Designing a minibinder for a tetratricopeptide repeat protein

How does a small protein grip a helical surface where greasy side chains lie among charged ones? Burying nonpolar groups is favorable, but stripping water from a charge is costly unless a partner compensates. This is the problem a 78-residue minibinder faces on its target, a tetratricopeptide repeat protein from Thermoprotei, or possibly one domain of it. Every structure and outcome here is a model's prediction, untested by experiment.

Target sequence: MEKNESLEEVKQLIDQGKTYYTEGKYSKAEIMYKQALEILKKKYGEHPDVVMVLKKLGLVYEDQGKHFDAENAYKQAQEILRKYSRSGSS

Starting binder: MTLFERYEALLEKYSGNPGVRKVQRDFAPVLKNIFPPDDVEDLILEILRNILPPEQLAEFEEVFAEMKAEREAARAAR

Modelled complex:
Amino acid sequence: MEKNESLEEVKQLIDQGKTYYTEGKYSKAEIMYKQALEILKKKYGEHPDVVMVLKKLGLVYEDQGKHFDAENAYKQAQEILRKYSRSGSS
Amino acid sequence: MTLFERYEALLEKYSGNPGVRKVQRDFAPVLKNIFPPDDVEDLILEILRNILPPEQLAEFEEVFAEMKAEREAARAAR
């Protein structure tokens, strides 16, 4: 139950974050997405699912006016994606 | 053949590309239940756009476009 509970918890956090974001409650959206991000990072490390949450968090930061935090979130997402673009042994 | 099976066949067809093999590995079906299908497919295309020539990318774009159309048709049928 605990392992499936973690993935279900992530889904719920992401759904809550989206709801808060559409309601303009950006600080609450940030909290939900950060919690989801931490669980995903612990479970998968640098994985495409982490990229997805980082992009959502970047949008939240932009709407909060936190431009440096948004830039950092997008940069982290791009670093993970770059692992797929690299030719040869990586 | 289902649209998902066509997608899997494309991954195998181009599996000589290391990046494609990484997509094949990391986007296992069990992980798709966390995020909306549209978001997952868009991310896959973003990755593939950076590693495949346009003609190969177009084959994936076609399959994903058909998948999106199928979901839209099902939604509109209500």

The binder initially meets the target through its second and third helices and the loop between them. All replacements are in the binder, and each design is compared with the parent sequence, meaning the best one so far.

Q: Is the design with L43R and I47A predicted to bind better than the starting sequence?

A: No, it is predicted to be far poorer. In helix 3, L43 packs against target P48, V51 and M52, and I47 against target L81 and Y84. The variant cannot be placed reliably. A charge on a nonpolar patch and a shortened side chain are both plausible causes.

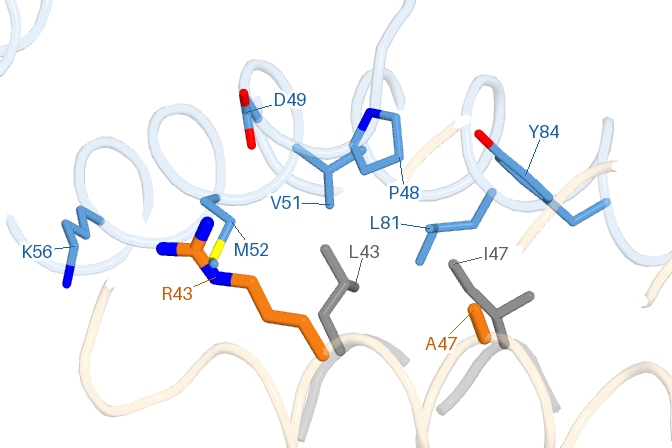
L43R and I47A laid onto the earlier pose near target P48, V51, M52, L81 and Y84, with old side chains gray, new ones orange and target residues blue. Throughout, dashed lines are the polar contacts of just the one model drawn; the text counts only contacts that most of the models share.

Q: Would L31Q with I34A be expected to raise or lower binding?

A: Lower it, most likely. In the loop, L31 rests on target Y44 and H47, while I34 grazes target L7, V10, K11, I14 and D49. Both replacements remove nonpolar surface, but without a dependable pose the cause stays uncertain.

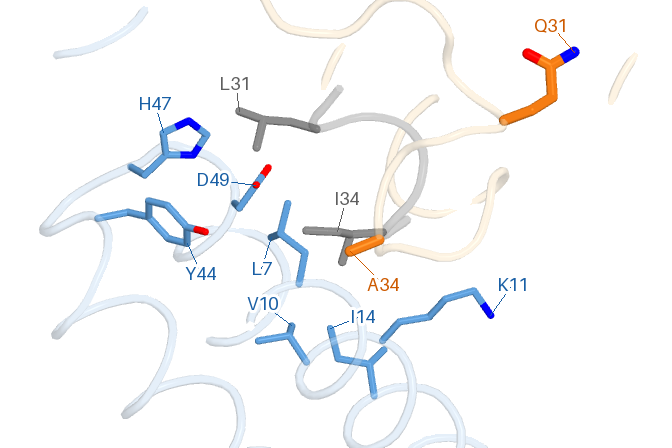
I34A and L31Q with target V10, K11, I14, Y44 and H47.

Q: How does predicted affinity change with I51M?

A: It falls steeply. I51, in helix 3, lies against target S85, and with methionine no convincing complex emerges. Isoleucine's compact, branched shape may matter, though this modest contact does not explain so large a loss.

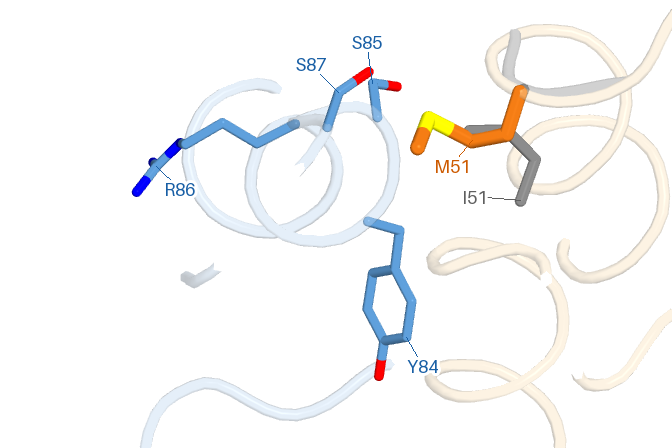
I51M laid onto the earlier pose beside target Y84, S85, R86 and S87.

Q: Do V23K, L31R and D39T together improve predicted binding?

A: No, they are a large regression. V23 in helix 2 touches target Y84, L31 touches target Y44 and H47, and D39 in helix 3 forms a salt bridge with target K56. The variant's placement is uncertain. Adding positive charge and removing an acid may suit this lysine-rich surface poorly.

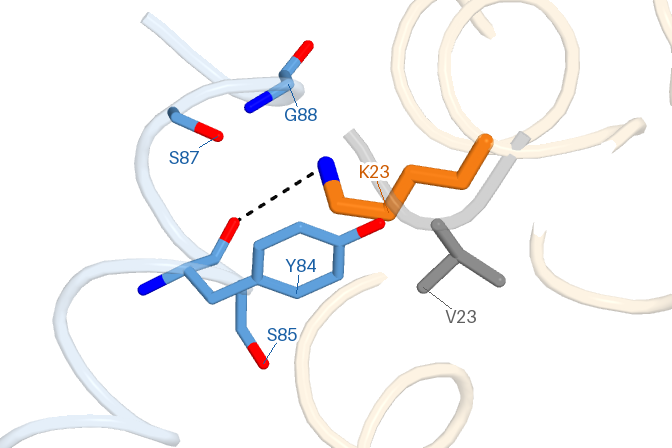
V23K with target Y84, S85, S87 and G88.

Q: After I34L, does predicted binding go down?

A: No, it goes up. Where isoleucine only brushes the target, leucine packs against target V10, K11 and D49. The two are the same size, so moving the branch farther from the backbone probably improves the fit. I34L joins the parent sequence.

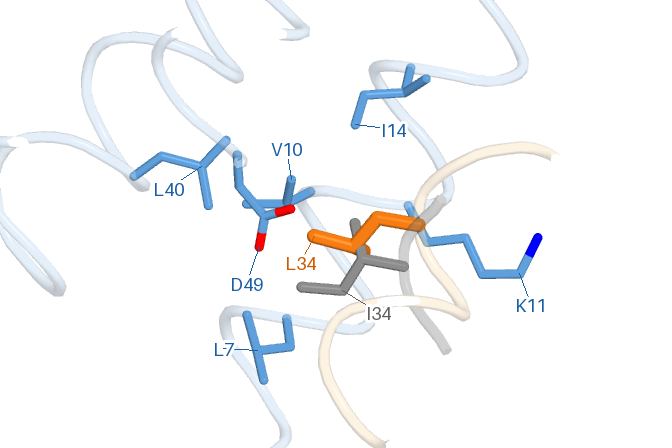
I34L with target L7, V10, K11, I14 and D49.

Q: Is I47T likely to gain or lose affinity?

A: It is predicted to lose affinity. Threonine still meets target L81 and Y84, but it is smaller and brings a hydroxyl to a spot that appears to favor hydrocarbon. Helix 2 also adjusts: binder V23 leaves target Y84, and binder K22 switches its hydrogen bond from the backbone of target K83 to that of Y84.

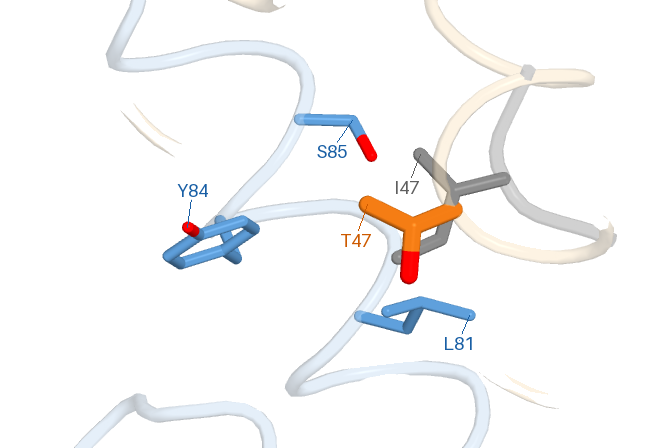
I47T with target L81, Y84 and S85.

Q: Does combining L31A, L34Y and E46Y give a better predicted binder?

A: No, a poorer one, and the pose shifts. A31 gives up packing on target Y44 and H47 for a backbone hydrogen bond to target D49. Y34 meets target K11 and I14 but loses V10 and D49. In helix 3, Y46 lies on target L81, sacrificing the glutamate's salt bridge to target K55 and hydrogen bond to target Q78. Any of these could contribute.

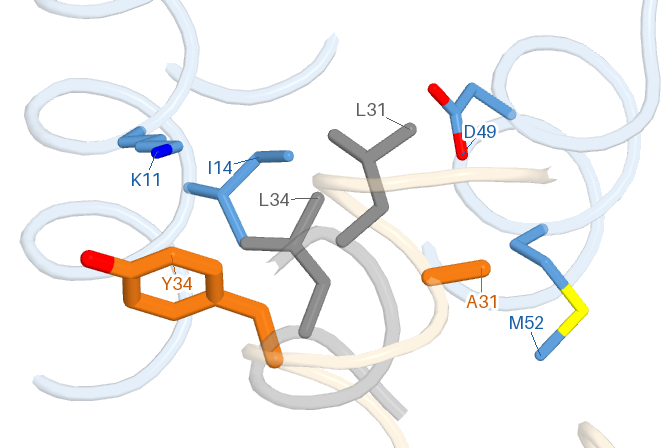
L34Y and L31A near target K11, I14, D49 and M52, with the old binder laid onto the new pose.

Q: Relative to the parent sequence, should N50M raise or lower binding?

A: Raise it, the model suggests. N50 in helix 3 scarcely reaches target S85, whereas methionine packs against target L81, probably extending the nonpolar contact there. Binder L34 also gains target I14, although binder D26 loses a backbone hydrogen bond to target H47. N50M is carried forward alongside I34L.

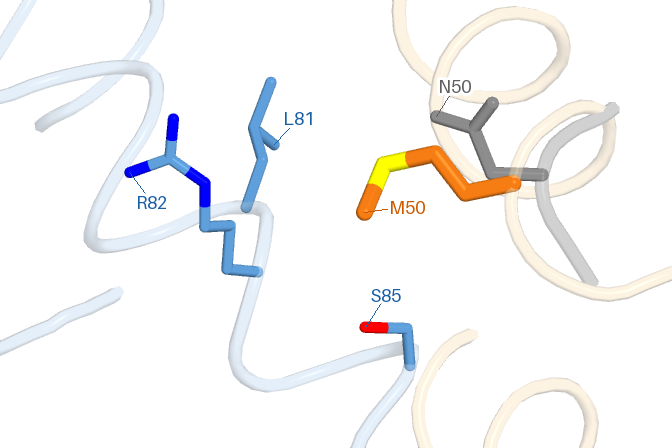
N50M with target L81, R82 and S85.

Q: What happens to predicted affinity with E46T?

A: It falls. Glutamate both pairs with target K55 and packs against target L81. Short, neutral threonine loses the salt bridge and hardly reaches the leucine, suggesting that length and charge are both useful here. Binder K32 also loses contact with target L7.

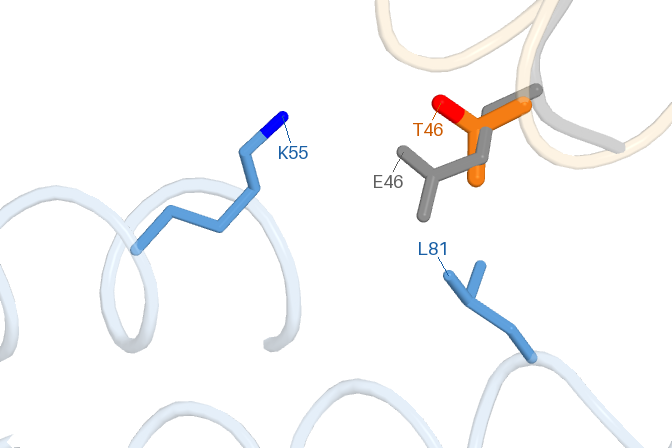
E46T with target K55 and L81.

Q: Does P18L with F27A represent an improvement in predicted binding?

A: No, it is a large regression. Both sit in helix 2. P18 skims target S87, and its leucine replacement settles against target G88. F27 packs on target P48, which alanine only grazes, and binder V23 and D26 lose packing on target Y84 and P48, respectively. Removing the ring may loosen this helix, but neither replacement is examined alone.

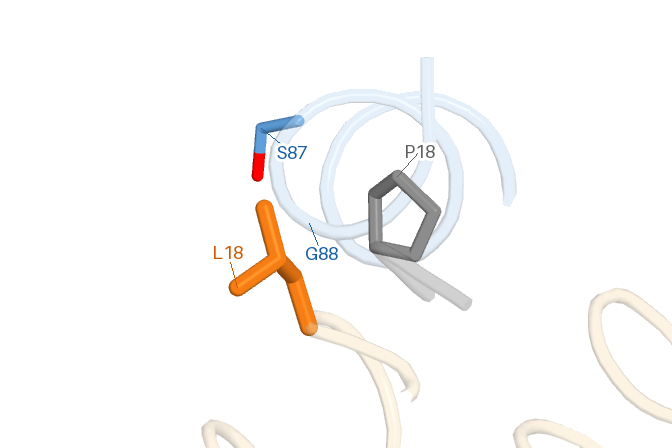
P18L with target S87 and G88.

Q: Does E46P bring predicted binding down?

A: Yes, a long way, leaving no trustworthy pose. Proline cannot replace the glutamate's salt bridge to target K55. It also lacks a backbone amide hydrogen and probably distorts helix 3, which carries much of the interface.

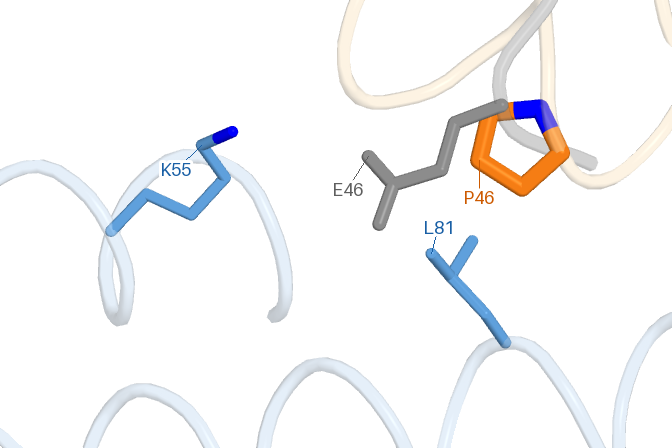
E46P with target K55 and L81.

Q: Are K22R, L31D and D39E together likely to gain or lose affinity?

A: They are predicted to gain it. In helix 2, K22 packs on target Y84 and hydrogen-bonds to the backbone of target K83, R86 and G88. Arginine keeps these and adds the backbone of Y84, plausibly because its broad tip offers more donors. E39 preserves the salt bridge to target K56. L31 has no persistent contact by this stage, and neither does D31. The credit cannot be divided, and all three enter the parent sequence.

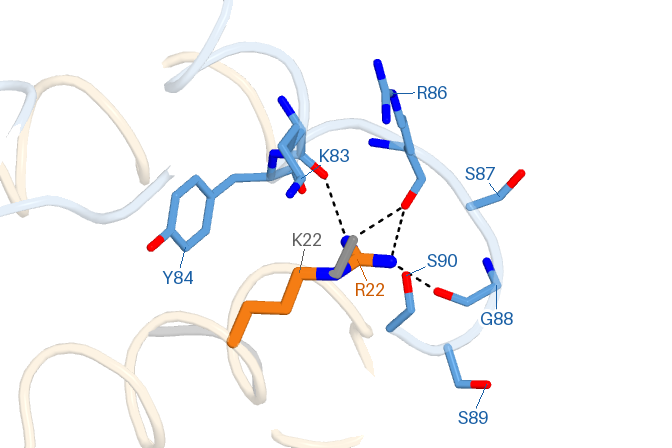
K22R with target K83, Y84, R86, S87 and G88.

Q: Is the design with P29E and V30G predicted to bind better than the parent sequence?

A: Yes, it is the better predicted binder. Neither loop residue has a lasting contact beforehand. G30 still has none, and E29 comes near the like charge of target D49, so their own contacts do not explain the gain. A more flexible loop may help binder D26 form its new salt bridge with target K83. Both replacements are kept.

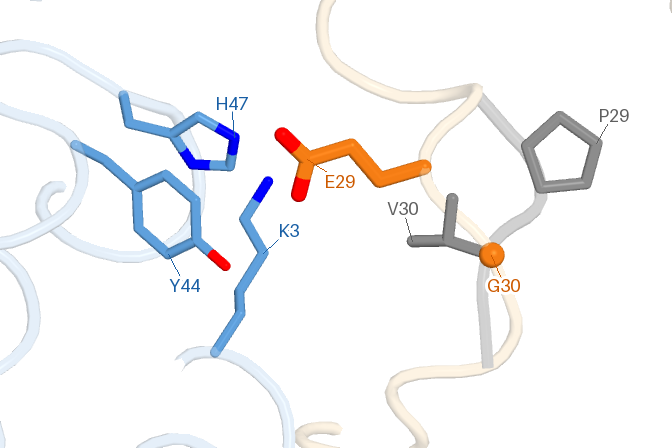
P29E and V30G near target K3, Y44 and H47, with the old binder laid onto the new pose.

Q: Would Q24K, R25K and F64L be expected to raise or lower binding?

A: Neither; predicted binding stays about the same. Position 24 in helix 2 and position 64 in helix 4 stay clear of the target. R25K relieves a close approach to the like charge of target K83, and binder I51 gains target Y84, without evident net benefit. The parent sequence stands.

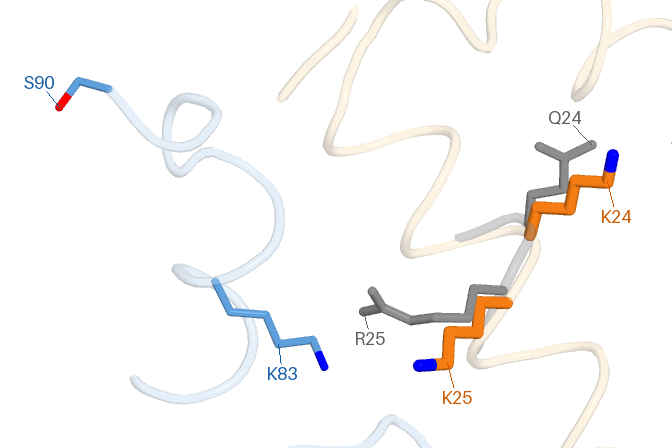
R25K and Q24K with target K83 and S90.

Q: How does predicted affinity respond to D26P with E29Q?

A: It drops sharply. P26 packs on target P48 and Y84 but loses the aspartate's salt bridge to target K83 and hydrogen bond to Y84. Q29 removes the like-charge pairing with target D49 and brushes target Y44. Binder R22 and V23 lose contacts too, consistent with proline disturbing helix 2, although its effect is not isolated.

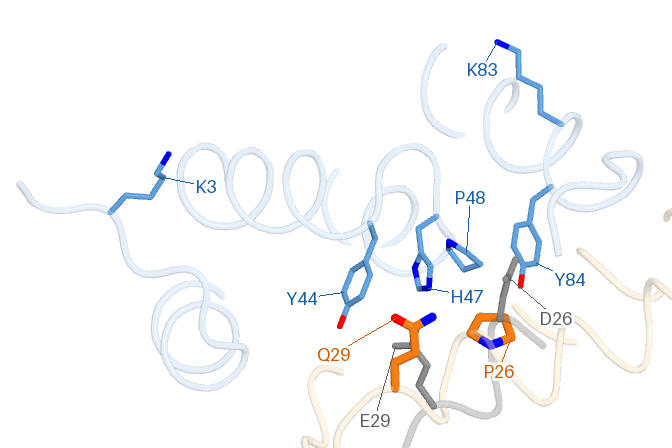
D26P and E29Q with target Y44, H47, P48, K83 and Y84.

Q: Does E66A improve predicted binding?

A: No, it is about level. Neither side chain at this helix 4 position engages the target, which probably explains the indifference. The parent sequence keeps E66.

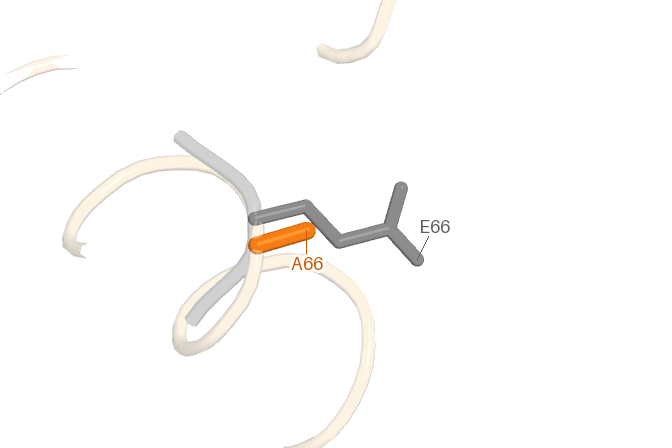
E66A, with no target residue close enough to be drawn.

Q: With R22I and L34F, does predicted binding go down?

A: Yes, it does. I22 still packs on target Y84, but its side chain cannot hydrogen-bond to the backbone of target K83, R86 and G88. F34 keeps leucine's contacts with target V10, K11 and I14 and adds L7 and D49. The lost hydrogen bonds may outweigh that packing, or the ring may fit less well.

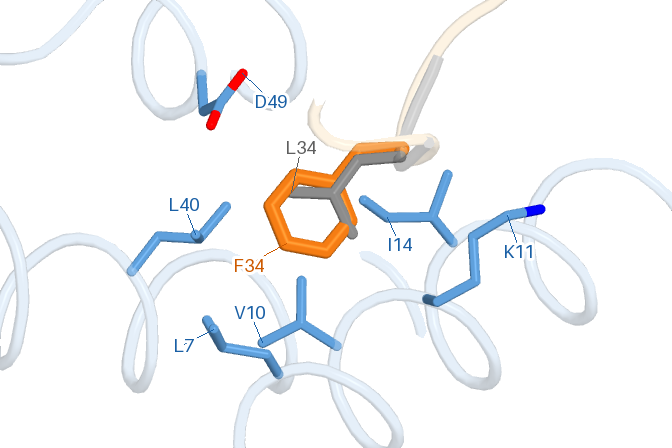
L34F with target L7, V10, K11, I14 and D49.

The best design overall carries K22R, P29E, V30G, L31D, I34L, D39E and N50M. It is predicted to bind far better than the starting sequence, with a confidently modelled interface.

Final binder: MTLFERYEALLEKYSGNPGVRRVQRDFAEGDKNLFPPDEVEDLILEILRMILPPEQLAEFEEVFAEMKAEREAARAAR

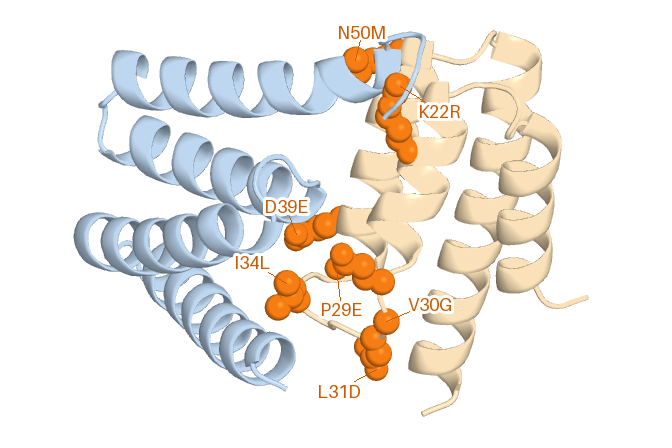
The whole final complex, with the target pale blue, the binder pale orange and side chains that differ from the start as orange spheres.

What, then, does this target want? The predictions favor a well-fitted nonpolar core: binder L34 against target V10, K11 and I14, binder F35 and L43 around target M52, binder F27 on target P48, and binder I47 and M50 on target L81. The clearest evidence supports leucine at 34, methionine at 50 and isoleucine at 47 and 51, since single replacements test these. F35 is never varied.

Around that core, the predictions favor acids at binder positions 26, 39 and 46, facing target K83, K56 and K55, and a long hydrogen-bond donor at 22 for the target backbone from K83 to G88. They disfavor proline at helical positions 26 and 46, and shrinking the core residues or making them polar, though some of this evidence comes from combined replacements. The replacements tried in helix 4, away from the interface, appear to matter little.